On molybdopterin synthase catalytic subunit from a Chloroflexota bacterium, the nanobody covered a surface where two helices and the strands beside them present hydrophobic side chains among polar and charged ones. Every structure and every effect on binding described here was computed, and none was measured.

Target sequence: MVTAKALDSSLIRSAVQTDESGAVIIFEGVVRNHHEGHSVVRLEYEAYVEMATTQILHVRDEILSTFREREVYEVMIQHRIGTLEIGDTSLIVAVSAAHRADAFEAALKAVDRVKETVPIWKKEWSADGAQWQEGLKPRP

Starting nanobody: EVQLVESGGGVVQPGGSLRLSCVASRISSDLKFMAWYRQTPGNQRDWLATITKKGDTSYADSVKGRFTVSRDNAKNTVYLQMNSLRPEDTALYYCRDELRDYWGQGTLVTVSS

Predicted complex (target, then binder):
């Protein structure tokens, strides 16, 4: 899911858990005060929202399919767009599973697949006003 | 495909109350992560409230204290209780499955004197 509102990890934690779960993994991608040697004062995330939502759902389905026989029960993915400040959460990936090893592996794979396939990009602003862009651009 | 069906919209005077319902018509399983949105003509859909299967909730500041989201898991139904309604609450109200990105068709709420 793609949203402009602040992400709520405790709400996602509540939603991802099942009675069968023995492990829950929450990954939070957080805005840092620097990137590639540059100081960062704020970020803006942009997305082609419908395409990004479709790809997020595809990543969820891919992970659930890949880990079907390893008792991964749920994968939830939320990405924030708009203007974010240092310390704000830009991405939450939550996984519930029977066992911790499968939960960790599924979570890492999900994060990697989001970064590889979801068309969300960011603009970074430094203290001196320099700007640069990173991420996947929308495809036609 | 999951179909979500909202109901309970109508016309009410300022200060009045309405209760909206959202039912999944084609699944017997979980509404794990559900939300209410509203939309006025020419604008994007605004998030209002979210509820998890366990009953944890979150609200937009614009409706906090006036709207309450709740659920009945036995009926696979989510509700939005709207109190102290104002003319600016006039909108088409949608429920959404935030996990699977399914939307209902909406139910119209009109608040007018």
């Amino acid at each position: 899911m793609v949203t402009a509102k602040a992400l709520d990890s405790s709400l996602i934690r509540s939603a991802v858990q099942t009675d069968e779960s023995g492990a829950v993994i929450i990954f939070e991608g957080v805005v840092r005060n620097h990137h590639e040697g540059h100081s960062v004062v704020r970020l803006e995330y942009e997305a082609y929202v419908e395409m990004a939502t479709t790809q997020i759902l595809h990543v969820r389905d891919e992970i659930l399919s890949t880990f079907r026989e390893r008792e991964v029960y749920e994968v939830m993915i939320q990405h924030r767009i708009g203007t974010l400040e240092i310390g704000d959460t830009s991405l939450i990936v939550a996984v519930s599973a029977a066992h911790r090893a499968d939960a960790f592996e599924a979570a890492l794979k999900a994060v990697d697949r989001v970064k590889e396939t979801v068309p969300i990009w960011k603009k970074e602003w430094s203290a001196d006003g320099a700007q640069w862009q990173e991420g996947l651009k929308p495809r036609p | 495909e999951v179909q979500l069906v909202e109901s309970g919209g109508g016309v009410v005077q300022p200060g009045g109350s309405l209760r909206l319902s959202c039912v999944a018509s084609r699944i017997s399983s979980d509404l794990k992560f559900m939300a209410w949105y509203r939309q006025t003509p020419g604008n994007q859909r605004d998030w209002l409230a979210t509820i998890t299967k366990k009953g944890d909730t979150s609200y937009a500041d614009s409706v906090k204290g006036r709207f309450t989201v709740s659920r009945d898991n036995a009926k696979n139904t989510v509700y939005l209780q709207m109190n102290s309604l104002r003319p600016e609450d006039t909108a088409l109200y949608y429920c959404r499955d935030e996990l699977r990105d399914y939307w209902g068709q909406g139910t119209l709420v009109t608040v007018s004197s």

Numbering is sequential along each chain and follows no antibody scheme. In the starting model, the binder's CDR1 placed Phe33 against target Leu11, Ile12, Ala15 and Gln78, and paired Lys32 with target Glu74. From CDR2, Thr50 and Thr52 rested on target Leu11, while Thr52 and Asp56 hydrogen-bonded to target Ser14. CDR3 reached target Met1, Thr53, Arg60, Glu74 and Met76, and framework Trp47 lay against target Lys5.

With S58G/L99M, predicted binding was stronger than for the starting design, and this variant became the running best. In CDR2, Ser58 had only grazed target Asp8 and Leu11, and glycine kept a faint contact with Leu11. In CDR3, Leu99 had lain against target Arg60, Glu74 and Met76, and methionine exchanged Arg60 for Ala15. Binder Phe33 also gained target Met76 and lost Ile12. A flexible side chain may have fitted the hydrophobic surface more easily, but the two mutations came together and neither can take the credit alone.

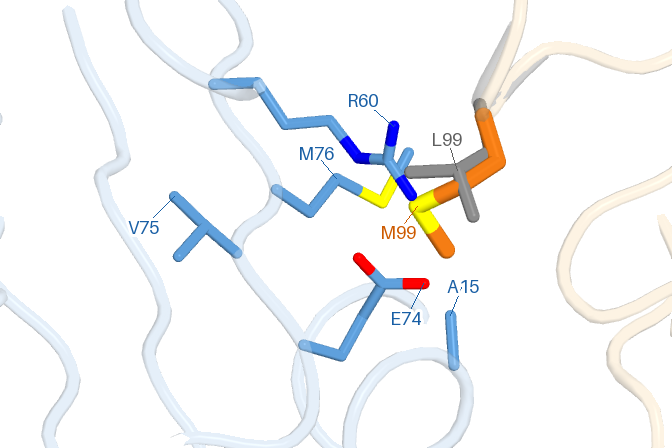
L99M is shown with target Ala15, Arg60, Glu74 and Met76, the old side chain in gray, the new one in orange and the target's residues in blue. In every panel, a dashed line is a polar contact in that particular model; the text counts only contacts that most of the models share.

K32Y ranked far lower than the running best. Lys32 in CDR1 had formed a salt bridge with target Glu74, whereas tyrosine merely brushed target Ala15. A neutral ring cannot replace a charge pair, so the lost bridge is the likely cause.

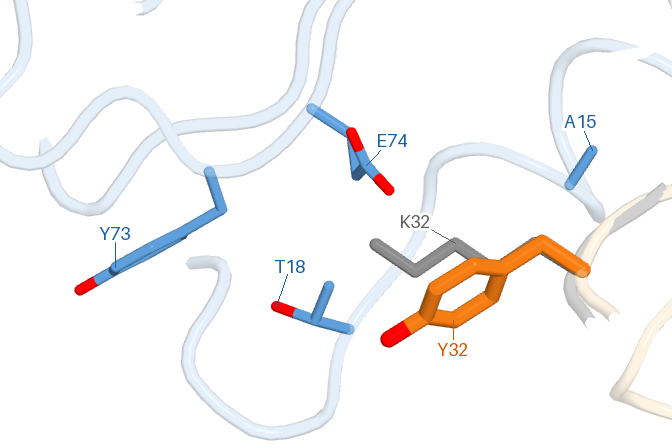
K32Y is shown with target Ala15, Thr18, Tyr73 and Glu74.

E98D left predicted binding essentially unchanged and was not kept. At this stage Glu98 in CDR3 made only glancing contact with target Met1, Met76 and Gln78. Aspartate still skimmed the two methionines, and binder Phe33 regained target Ile12. Shortening a loosely engaged side chain while keeping its charge apparently cost little.

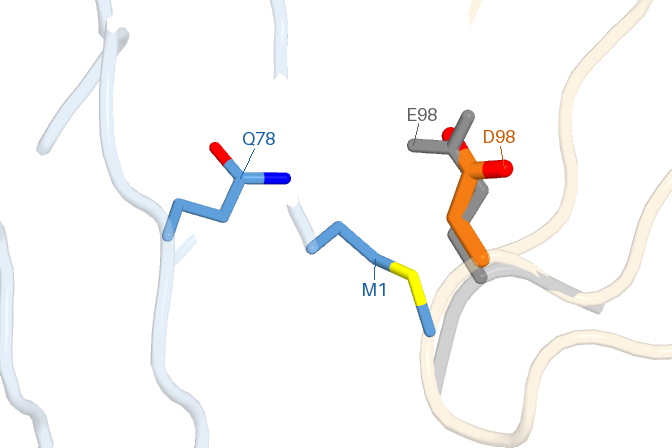
E98D is shown with target Met1 and Gln78.

The E98A/D101E variant was predicted to bind far worse. Both positions are in CDR3, where Glu98 had been lightly engaged and Asp101 had sat against target Met1 and Thr53. The variant could not be placed reliably on the target, so there were no new contacts to interpret. Removing one carboxylate, extending the other, or both could have been responsible.

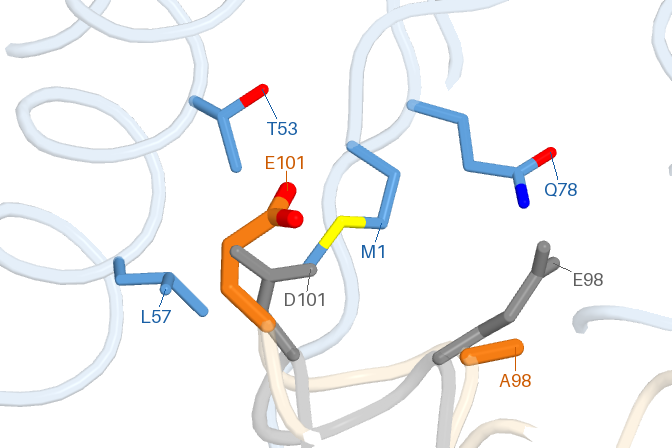
E98A/D101E is laid onto the earlier design's pose, with target Met1, Thr53, Leu57 and Gln78.

F33M ranked higher and was carried forward. The CDR1 phenylalanine had contacted target Leu11, Ala15 and Met76, and methionine kept the latter two in this model. The contacts alone do not explain the gain. Possibly a flexible hydrophobic chain settled between helix and strand more comfortably than a rigid ring.

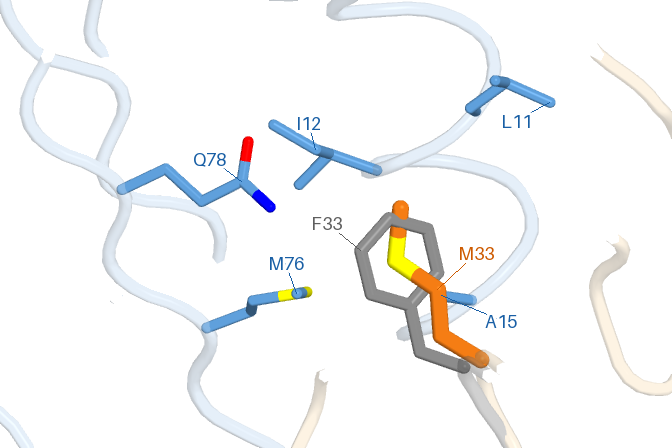
F33M is shown with target Leu11, Ile12, Ala15, Met76 and Gln78.

Predicted binding was far weaker with T50Y. Thr50 in CDR2 had rested directly on target Leu11, and the tyrosine variant gave no trustworthy binding geometry. The simplest inference is that a large ring did not fit where a compact side chain had met the helix.

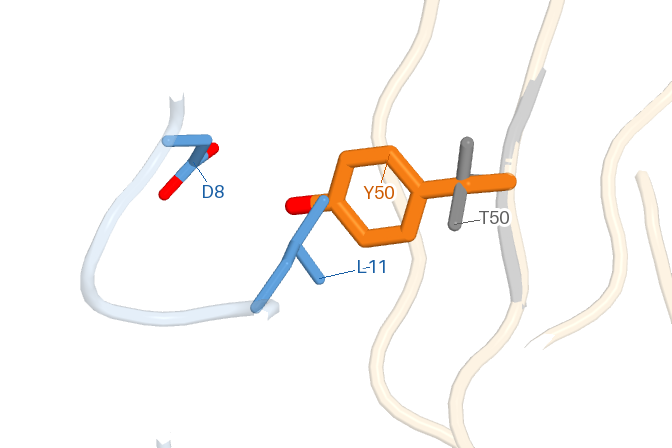
T50Y is laid onto the earlier design's pose, with target Asp8 and Leu11.

M99D was predicted to bind better and became the running best. Met99 in CDR3 had touched target Ala15, Glu74 and Met76. Aspartate kept the Met76 contact and formed a salt bridge with target Arg60. Meanwhile binder Lys32 gained contacts with target Ala15 and Met76 and came close to the like-charged Arg60. The new carboxylate probably helped by giving that arginine a partner, and it may also have eased the repulsion between the two positive groups.

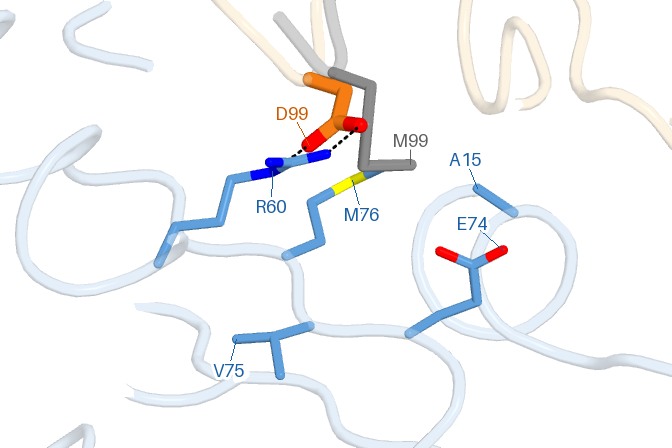
M99D is shown with target Ala15, Arg60, Glu74 and Met76.

K32R/R96K ranked lower. In CDR1, arginine preserved the contacts of Lys32, including the bridge to target Glu74, and added a hydrogen bond to the backbone of target Val75. In CDR3, Arg96 had lain against target Met1 and hydrogen-bonded to the Val2 backbone, whereas lysine scarcely reached Met1. Elsewhere, binder Lys53 lost its hydrogen bond to the target's Ala15 backbone and its bridge to Glu74, and the binder's Glu98 backbone lost a hydrogen bond to target Gln78. These losses plausibly outweighed the new bond, though the two mutations were not tested separately.

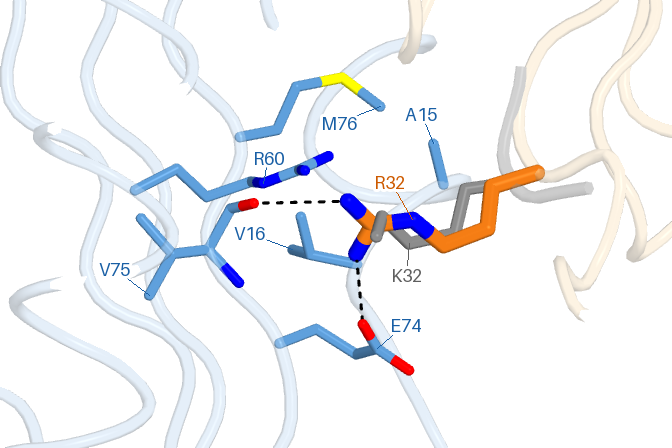
K32R is shown with target Ala15, Arg60, Glu74, Val75 and Met76.

D99L, a return to the starting residue, made predicted binding weaker. Leucine lay against target Arg60, Glu74 and Met76 but could not form the salt bridge. Binder Lys32 also drew away from target Ala15 and Arg60, and binder Met33 lost a contact with target Leu11 that it had in the running best. Aspartate had now outranked both methionine and leucine in direct comparisons, suggesting that charge pairing mattered more than hydrophobic bulk at this CDR3 position.

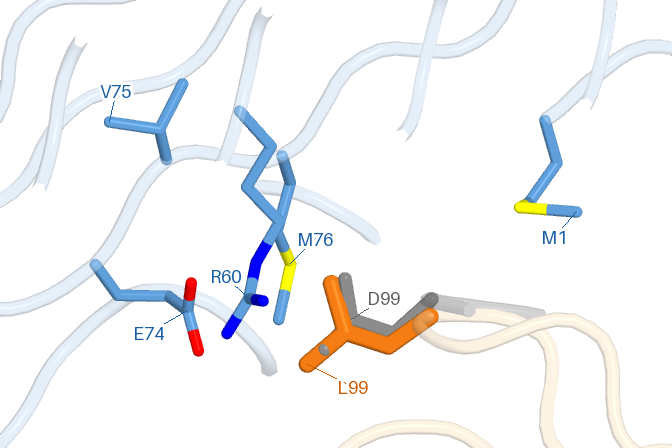
D99L is shown with target Met1, Arg60, Glu74 and Met76.

G58L/E98S ranked far lower. Gly58 in CDR2 had sat just within reach of target Leu11. Glu98 in CDR3 was by now well engaged, contacting target Met1, forming a salt bridge with Lys5 and hydrogen-bonding through its backbone to Gln78. No dependable pose emerged for the variant, so crowding by leucine and loss of the charge pair both remain possible explanations.

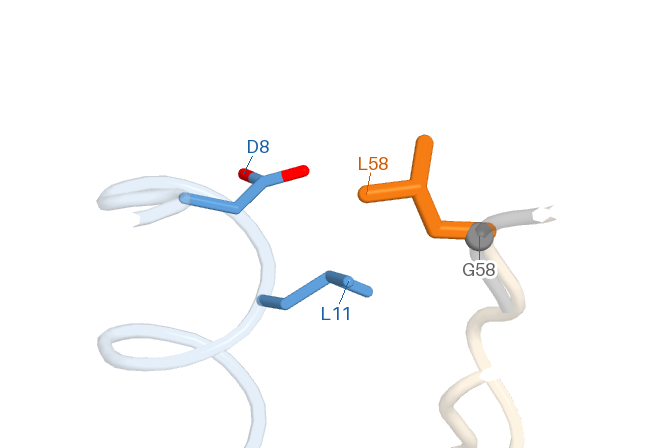
G58L is laid onto the earlier design's pose, with target Asp8 and Leu11.

For K54Y/G58L, predicted binding was far weaker. Within CDR2, Lys54 had leaned on target Gln17 and Gly58 had grazed target Leu11, but the variant's placement was too uncertain to read new contacts. Leucine at position 58 was common to this variant and the preceding one, which casts suspicion on bulk there, although it was never tested alone.

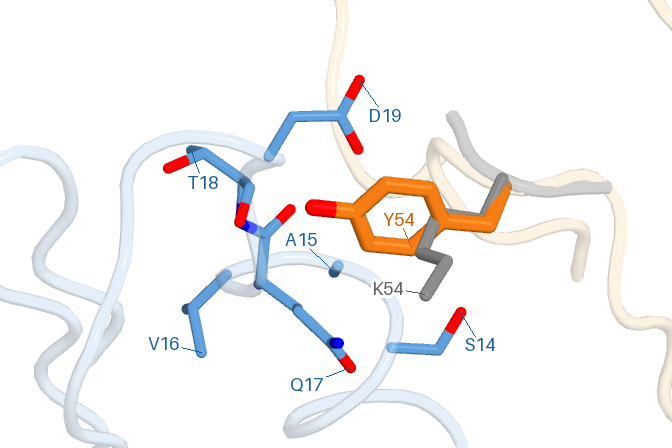
K54Y is laid onto the earlier design's pose, with target Ser14, Ala15, Gln17 and Asp19.

K54R ranked about level with the running best, which stayed as it was. Arginine kept the contact with target Gln17 and added one with Ser14, while neighbouring binder Lys53 lost its hydrogen bond to the target's Ala15 backbone. This CDR2 position seemed to accept either long, positive side chain, perhaps because the gain and loss offset each other.

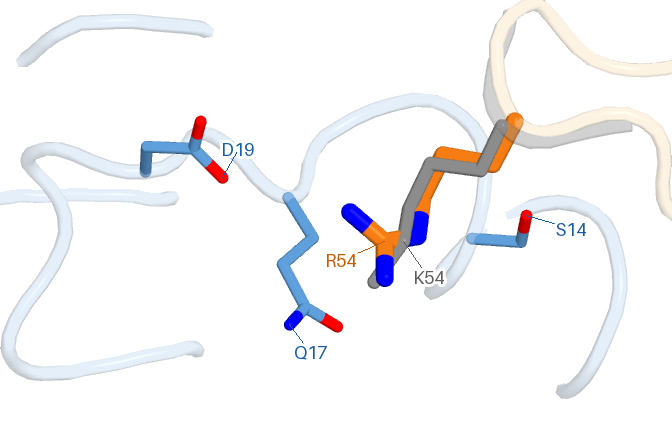
K54R is shown with target Ser14, Gln17 and Asp19.

The E98T variant was predicted to bind worse. Threonine stayed against target Met1 but lacked the glutamate's salt bridge to Lys5 and backbone hydrogen bond to Gln78. Binder Lys53 also lost its bond to the target's Ala15 backbone. Together with the earlier tolerance of aspartate, this points to a preference for negative charge at this CDR3 position, although aspartate was tried before the Lys5 bridge had appeared.

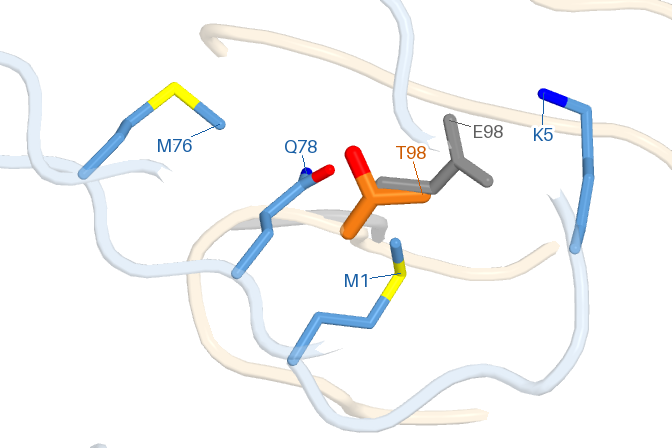
E98T is shown with target Met1, Lys5, Met76 and Gln78.

R100L made no appreciable difference to predicted binding and was not adopted. Arg100 in CDR3 had rested on target Leu57, close to the like charge of target Arg60, and leucine only skimmed both. Relief from repulsion may have been cancelled by looser packing, or the position may simply have contributed little.

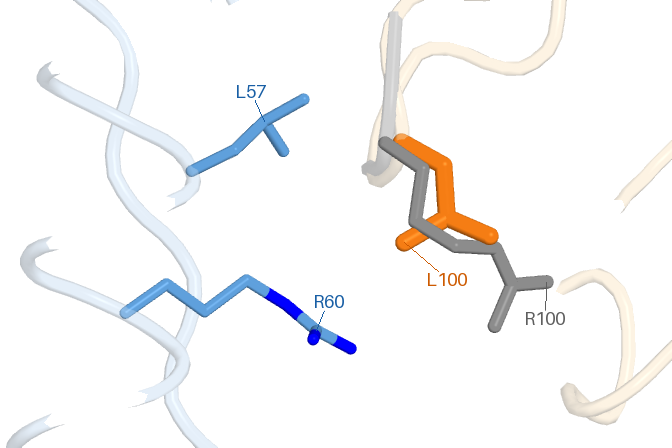
R100L is shown with target Leu57 and Arg60.

S29D/T52S ranked lower. Position 29 in CDR1 made no persistent target contact as either serine or aspartate. In CDR2, Ser52 kept the threonine's hydrogen bond to target Ser14 and its contacts with Ser14 and Ala15, but no longer reached Leu11. Binder Lys54 gained a salt bridge with target Asp19, while binder Lys53 lost its bond to the Ala15 backbone. The missing threonine methyl is a plausible cause, but an effect of the added CDR1 charge cannot be excluded.

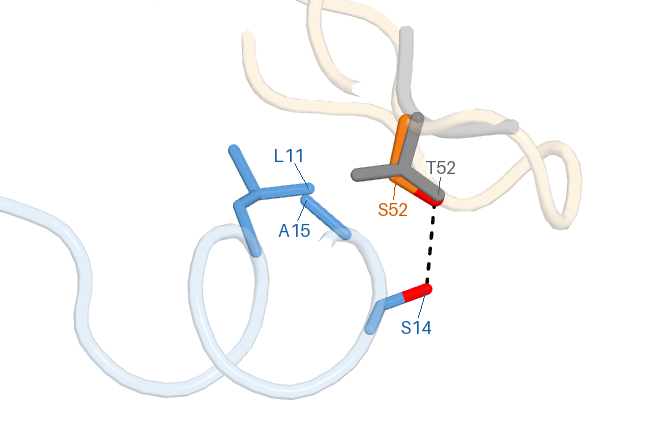
T52S is shown with target Leu11, Ser14 and Ala15.

The best design overall was the one reached with M99D, carrying F33M/S58G/L99D relative to the start. It ranked far higher than the starting nanobody, and its interface was predicted with confidence.

Final nanobody: EVQLVESGGGVVQPGGSLRLSCVASRISSDLKMMAWYRQTPGNQRDWLATITKKGDTGYADSVKGRFTVSRDNAKNTVYLQMNSLRPEDTALYYCRDEDRDYWGQGTLVTVSS

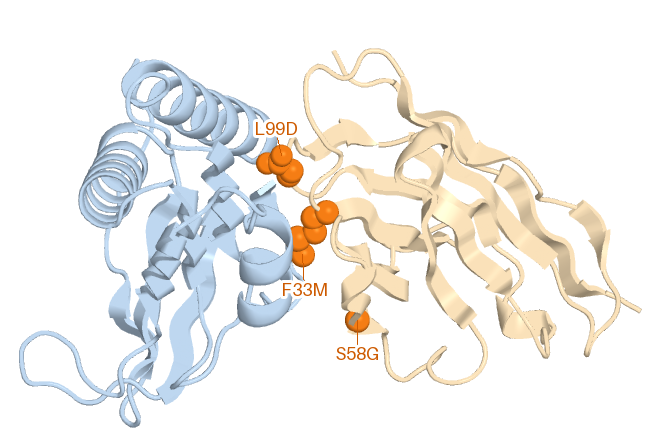
The whole final complex is shown with the target in pale blue, the binder in pale orange and the side chains that differ from the start as orange spheres.

Against this target, the predictions favored a hydrophobic centre of modest bulk surrounded by matched charges. At the centre, binder Met33 was preferred to phenylalanine and met target Leu11, Ile12, Ala15 and Met76 in the final model. Compact threonines at binder positions 50 and 52 covered target Leu11, with Thr52 and Asp56 hydrogen-bonding to target Ser14. Around them, the models favored a positive side chain at binder position 32 for target Glu74, aspartate at 99 for target Arg60, and an acidic residue at 98 near target Lys5. The best design also kept binder Lys53 paired with target Glu74, and binder Arg96 and Asp101 bonded to the target's Val2 backbone. Arginine at binder position 54 and leucine at 100 were tolerated without benefit.

The predictions argued against tyrosine at binder positions 32 or 50 and against removing the negative charges at 98 or 99. Less firmly, because the evidence came from paired mutations, they favored keeping position 58 small and leaving Thr52, Arg96 and Asp101 unchanged.